# Interface mutations in a minibinder against an MGMT family protein

Target, an MGMT family protein: MNFRRAVWRLISDIPRGHVATYGQIAAWLGYPRHARMVGRALRSVPSGLPWHRVVNARGGISLRAAVGSVVTQRILLEQEGVRLHRGRVALARHGWEGPVRRRPRWSSATGRRRSGTTKGTYGG

Starting minibinder: SKEEAQRLYDQLLADLEEYVDKKVKEILRQLKSGEIATVAQLEKASSEIDNYIDEQFAAYEKAVQ

Modelled complex:
Amino acid sequence: MNFRRAVWRLISDIPRGHVATYGQIAAWLGYPRHARMVGRALRSVPSGLPWHRVVNARGGISLRAAVGSVVTQRILLEQEGVRLHRGRVALARHGWEGPVRRRPRWSSATGRRRSGTTKGTYGG
Amino acid sequence: SKEEAQRLYDQLLADLEEYVDKKVKEILRQLKSGEIATVAQLEKASSEIDNYIDEQFAAYEKAVQ
């Protein structure tokens, strides 16, 4: 799967009402210093994919070189209940934690309960 | 100067964020009222706002050259 299609597949998993940053997407795909390549991949995003759920590192909608209409992105996010304050999404509130890999199980027994279902890591 | 260019850019961003906030609220009201009822009407309204944003960045770039 090429990088562009990997980006498209990953953003399709961002839940309604949540966002991910360009840098997070790049890191989850194994290219943590290549956020600009994610932006390029989104310029050719297929119709119907949730490109509007991708924001910059500060939670902002890029006013310049936007993937799509700035207004459309703002409207779509607000319709999903994502509030913007001075043009920024509160990443602590609306940030997606990423694709599920492993889920820790809570138990007093030994072992790897946190590693029992998927590859995602859950701390604490 | 570099400091002046940065100050103008920050002001531009603040002004555009306020403009977009105001216009999005207006479009949402127009959708609710039926003043915007078709995809073509929404696209036209959005396109006008996106064009304004592009024009403001172009004007900024000319001013700081």

Nothing was measured in the laboratory: every structure and effect described here was a computational prediction.

## Binder positions facing target L63 to E78

The binder mutation F57→E was expected to weaken the complex relative to the starting design, which served as the first reference (the best design so far). F57, on the binder's second helix, had rested against target L63 and R64, whereas the glutamate variant could not be placed reliably. A carboxylate might in principle pair with the arginine, but it was probably a poor substitute for a broad nonpolar ring. The candidate was dropped.

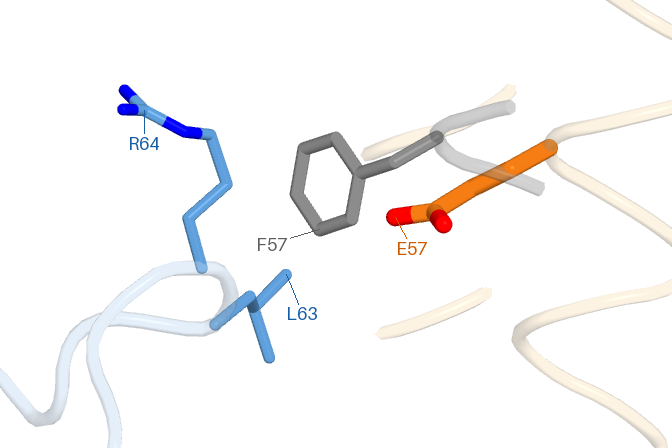
F57→E beside target L63 and R64, with the old side chain in gray, the new one in orange and target residues in blue. Each close-up shows one of several predicted models, with close polar atoms joined by dashes; the text counts only contacts that most of the models share.

Introduced into the reference, L28→K tightened predicted binding. The first-helix leucine had lain against target I75; the lysine instead formed a salt bridge with target E78, suggesting that a complementary charge was worth more here than nonpolar contact. Elsewhere, binder V20 met target V70, and binder S46 left target V71. This candidate became the reference.

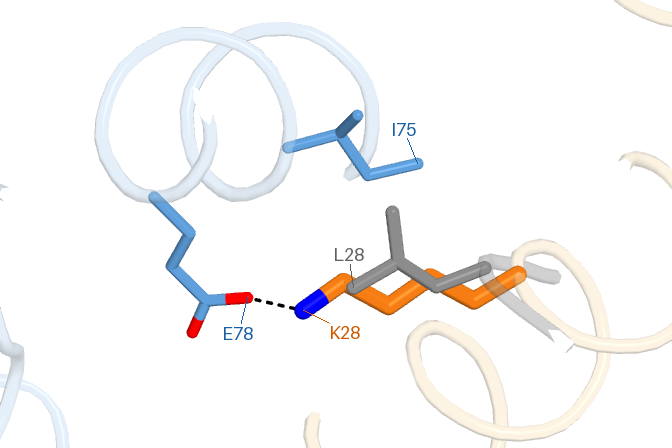
L28→K with target I75 and E78.

The computed effect of Y9→D/D50→Y on binding was a large reduction. Binder Y9 had only grazed target R64, but binder D50 had hydrogen-bonded to target S69 and the backbone of target V70. No dependable pose emerged for the candidate, which was set aside. A bulky tyrosine may have been unable to reproduce the aspartate's hydrogen bonds, although the two mutations were not tested separately.

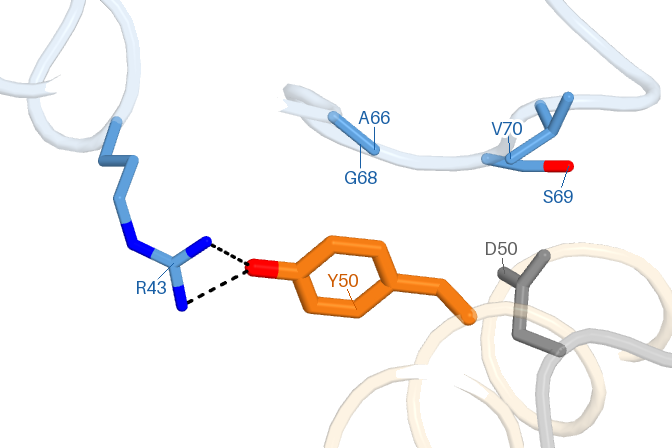
D50→Y with target R43, A66, G68, S69 and V70.

Candidate D50→L/F57→L was predicted to be strongly unfavorable for binding and was not kept. Its placement on the target was also uncertain. A leucine side chain cannot make the hydrogen bonds of binder D50, and it offers target L63 and R64 less surface than binder F57 did. Either loss could have contributed.

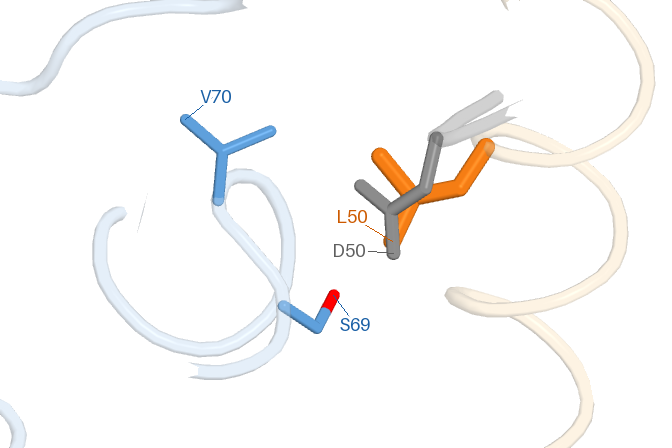
D50→L with target S69 and V70.

## The patch around target L63 and R64

V20→I/F57→W was expected to weaken the complex. Binder I20 kept the valine's contact with target V70 and also reached target L63. Binder W57 stayed against target R64 but exchanged packing on L63 for a hydrogen bond to its backbone, and binder I53 lost its contact with L63. Disturbed packing around this target leucine may have outweighed the additions. The reference was unchanged.

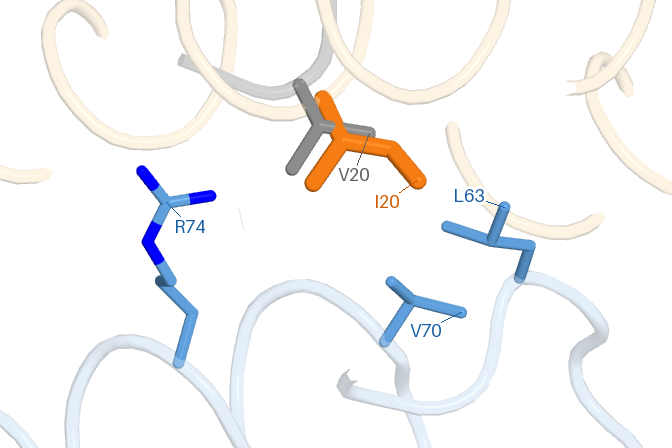
V20→I with target L63, V70 and R74.

Placed in the reference, L16→I loosened modelled binding and was discarded. Both side chains touched target L63 from the first helix, while farther along that helix binder I27 lost contact with target I75. The β-branched isoleucine may have shifted the helix, but the local contacts did not explain the result.

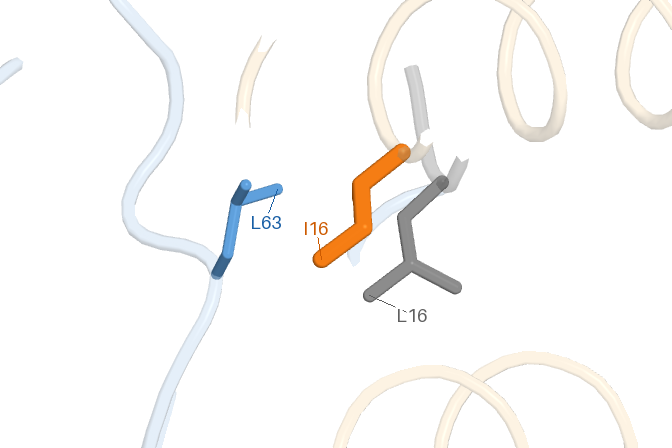
L16→I with target L63.

Judged against the reference, the predicted effect of F57→W/E61→Y was a reduction in binding. Binder W57 again hydrogen-bonded to the target L63 backbone and lay against target R64. Binder Y61 replaced the salt bridge to R64 with a hydrogen bond, and binder Y9 settled against the same arginine. Meanwhile, binder V24, I27 and I53 lost contact with target V71, I75 and L63, respectively. Both the missing charge pair and the reduced packing were plausible causes, and neither mutation was retained.

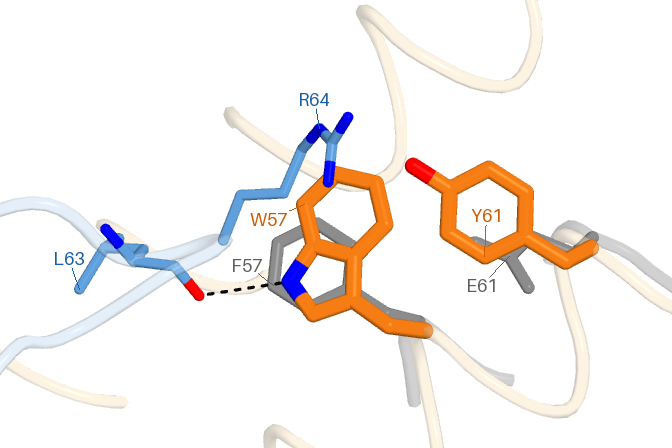
F57→W/E61→Y with target L63 and R64.

Candidate D10→K/F57→Y was computed to be unfavorable for binding. Binder position 10 made no lasting target contact with either side chain. Y57 covered target L63 and R64 as the phenylalanine had, but binder D50 lost its hydrogen bond to the target V70 backbone. The added hydroxyl or the charge reversal could have been responsible. The reference still carried only L28→K.

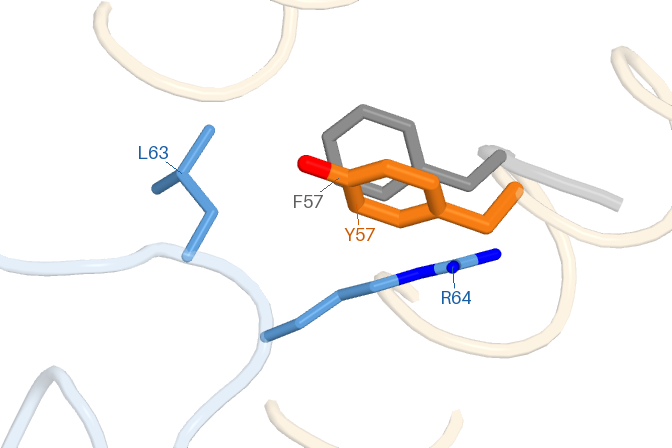
F57→Y with target L63 and R64.

## The ends of the second helix and the nonpolar center

L42→Y/E61→D was expected to strengthen the complex greatly. Binder L42 had made no persistent target contact, whereas the longer tyrosine hydrogen-bonded to target T72. At the other end of the second helix, D61 preserved the salt bridge with target R64 using a shorter side chain. Binder I27 drew back from target I75. The new hydrogen bond offered one explanation, but the gain could not be assigned to either mutation alone. Both were carried into the new reference.

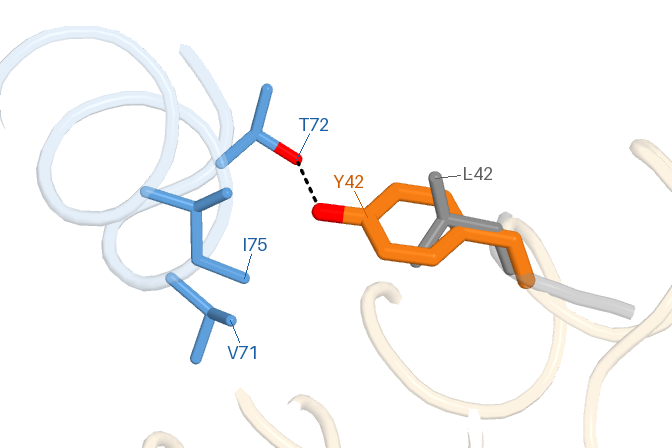
L42→Y with target V71, T72 and I75.

Built into this reference, V24→L left predicted binding about the same. The leucine kept the valine's contacts with target V71 and R74 and extended to target I75, while binder V20 gained contact with R74. The site apparently had room for a larger aliphatic group without rewarding it, and valine was retained.

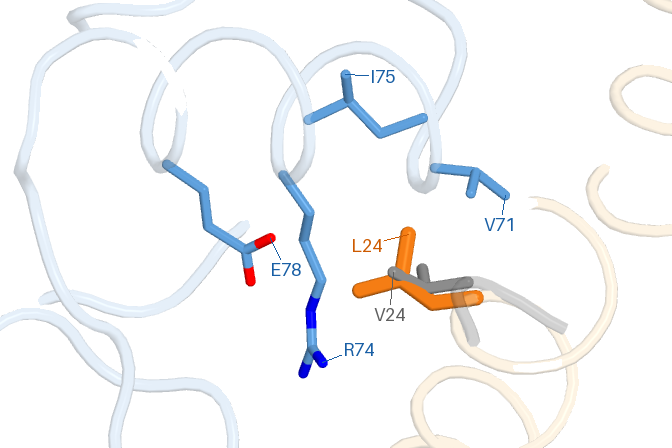
V24→L with target V71, R74, I75 and E78.

The modelled effect of I53→S on binding was a large reduction. From the middle of the second helix, binder I53 had nestled against target L63 and V70; the serine scarcely reached L63. A small polar group probably left this hydrophobic patch poorly covered, and an added hydrogen bond from binder Y42 to the target T72 backbone did not compensate. The reference stood.

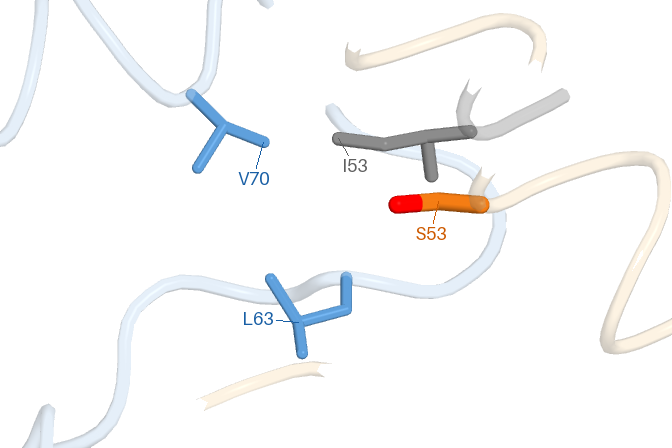
I53→S with target L63 and V70.

Candidate I27→S/I53→T was predicted to be strongly unfavorable for binding and was rejected. Binder S27 lost the isoleucine's faint contacts with target V71 and I75, and binder T53 only brushed target L63. Binder L16 and D21 gained packing against target L63 and R74, respectively, and binder E17 formed a salt bridge with target R88. However, the hydrogen bonds from binder Y42 to target T72 and from binder D50 to the target V70 backbone disappeared. As with serine, the result suggested a need for nonpolar bulk at position 53, although S27 may have contributed.

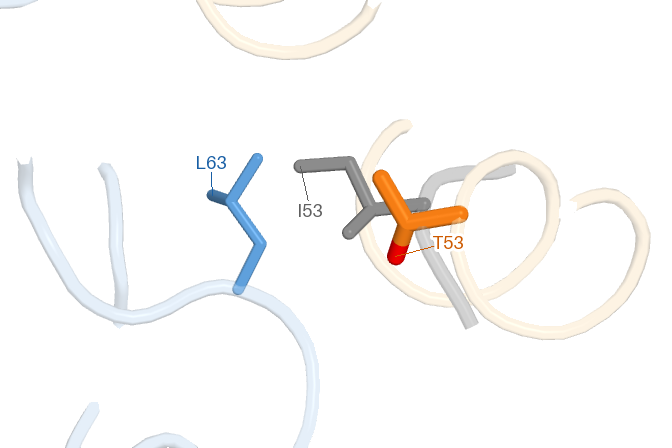
I53→T with target L63, the old binder superimposed on the new pose.

Y42→N/D61→T was expected to weaken the complex. The short asparagine no longer reached target T72, and the neutral threonine made a hydrogen bond to target R64 in place of the salt bridge. Binder I27 regained target I75, and binder V39 met target T72 and I75. This extra packing seemingly fell short of replacing the original polar interactions, and the reference was kept.

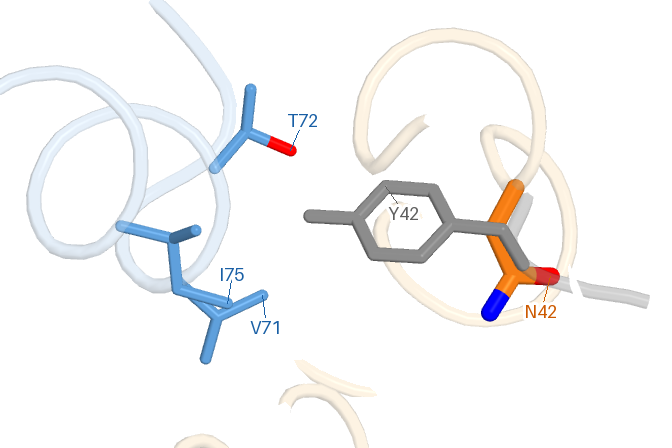
Y42→N with target V71, T72 and I75.

## The target's R86–G87 loop and V70–E78 helix

Introduced into the reference, E17→V tightened computed binding. The first-helix glutamate had made only glancing contact with target L63, R86 and G87, whereas the valine sat against R86 and G87. A compact nonpolar group may have fitted the arginine's aliphatic stem and the exposed glycine backbone better than a flexible, charged one. This candidate became the reference.

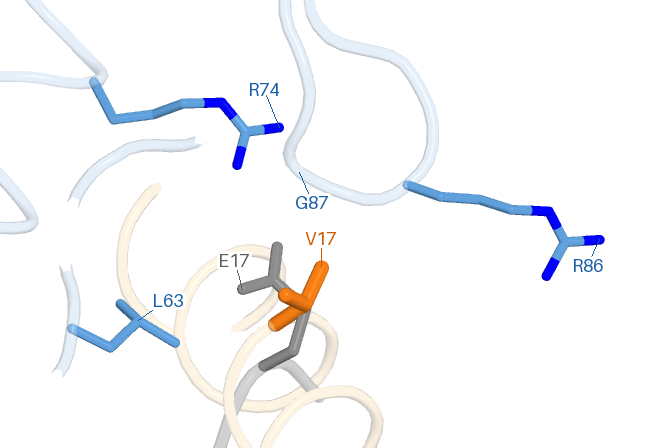
E17→V with target L63, R74, R86 and G87.

Relative to that reference, the predicted effect of V24→Q was a large reduction in binding. Binder V24 had rested on target V71 and R74, and the glutamine variant yielded no trustworthy arrangement of the complex. Because leucine had been tolerated here, polarity was a likelier cause than size alone: an amide is costly to bury without hydrogen-bond partners. The mutation was dropped.

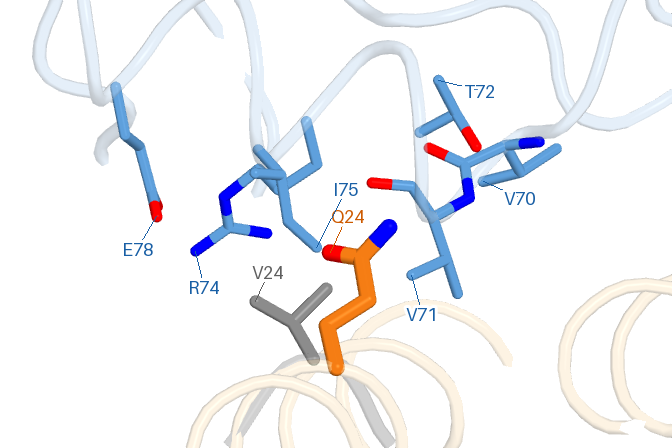
V24→Q superimposed on the earlier design's pose, with target V70, V71, T72, R74, I75 and E78.

Candidate Y42→Q/I49→L was computed to be strongly unfavorable for binding and was not adopted. Binder Q42 lacked the tyrosine's hydrogen bond to target T72, and binder L49 only skimmed target V71, against which the isoleucine had packed. Binder S46 moved onto V71, but binder V17 and V20 lost target R86 and V70, respectively. Losses on both helices suggested a shift in how the binder sat, with each mutation's share unresolved.

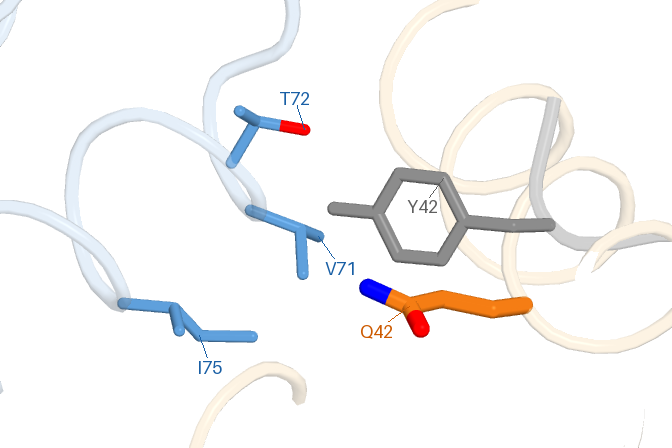
Y42→Q with target V71, T72 and I75.

## The whole interface

The best design overall carried E17→V/L28→K/L42→Y/E61→D. It ranked far above the starting design in predicted binding, and its interface was modelled with confidence.

Its sequence: SKEEAQRLYDQLLADLVEYVDKKVKEIKRQLKSGEIATVAQYEKASSEIDNYIDEQFAAYDKAVQ

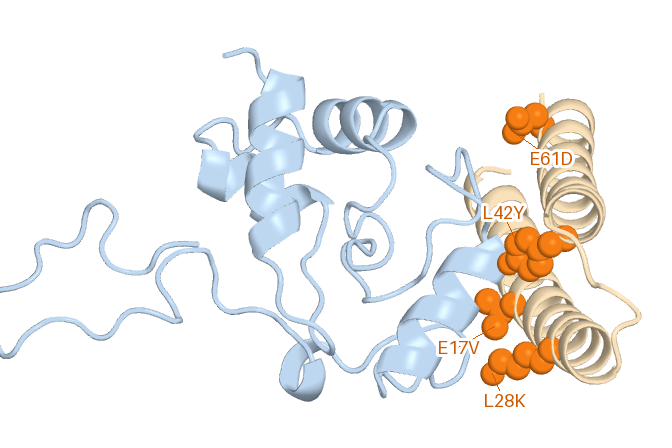
The whole final complex, with the target in pale blue, the binder in pale orange and side chains that differ from the start as orange spheres.

The predictions favored a nonpolar center, with binder V20, V24, I27, I49 and I53 covering target L63, V70 and V71, and binder F57 lying across target L63 and R64. On the binder, position 53 appeared to need hydrophobic bulk, position 24 accepted valine or leucine, and position 17 did better with valine than glutamate against target R86 and G87. No candidate that replaced F57 matched its reference, although only glutamate was tested alone.

Around this center, the favored design made complementary polar contacts. Binder D21, K28 and D61 formed salt bridges with target R74, E78 and R64, respectively, while binder Y42 hydrogen-bonded to target T72 and binder D50 to the target V70 backbone. The predictions argued against the polar replacements tried at binder positions 24, 53 and 57, and against isoleucine at 16. Less directly, because the evidence came from paired mutations, they also disfavored replacing D50, exchanging Y42 for a shorter amide, or removing the negative charge at position 61.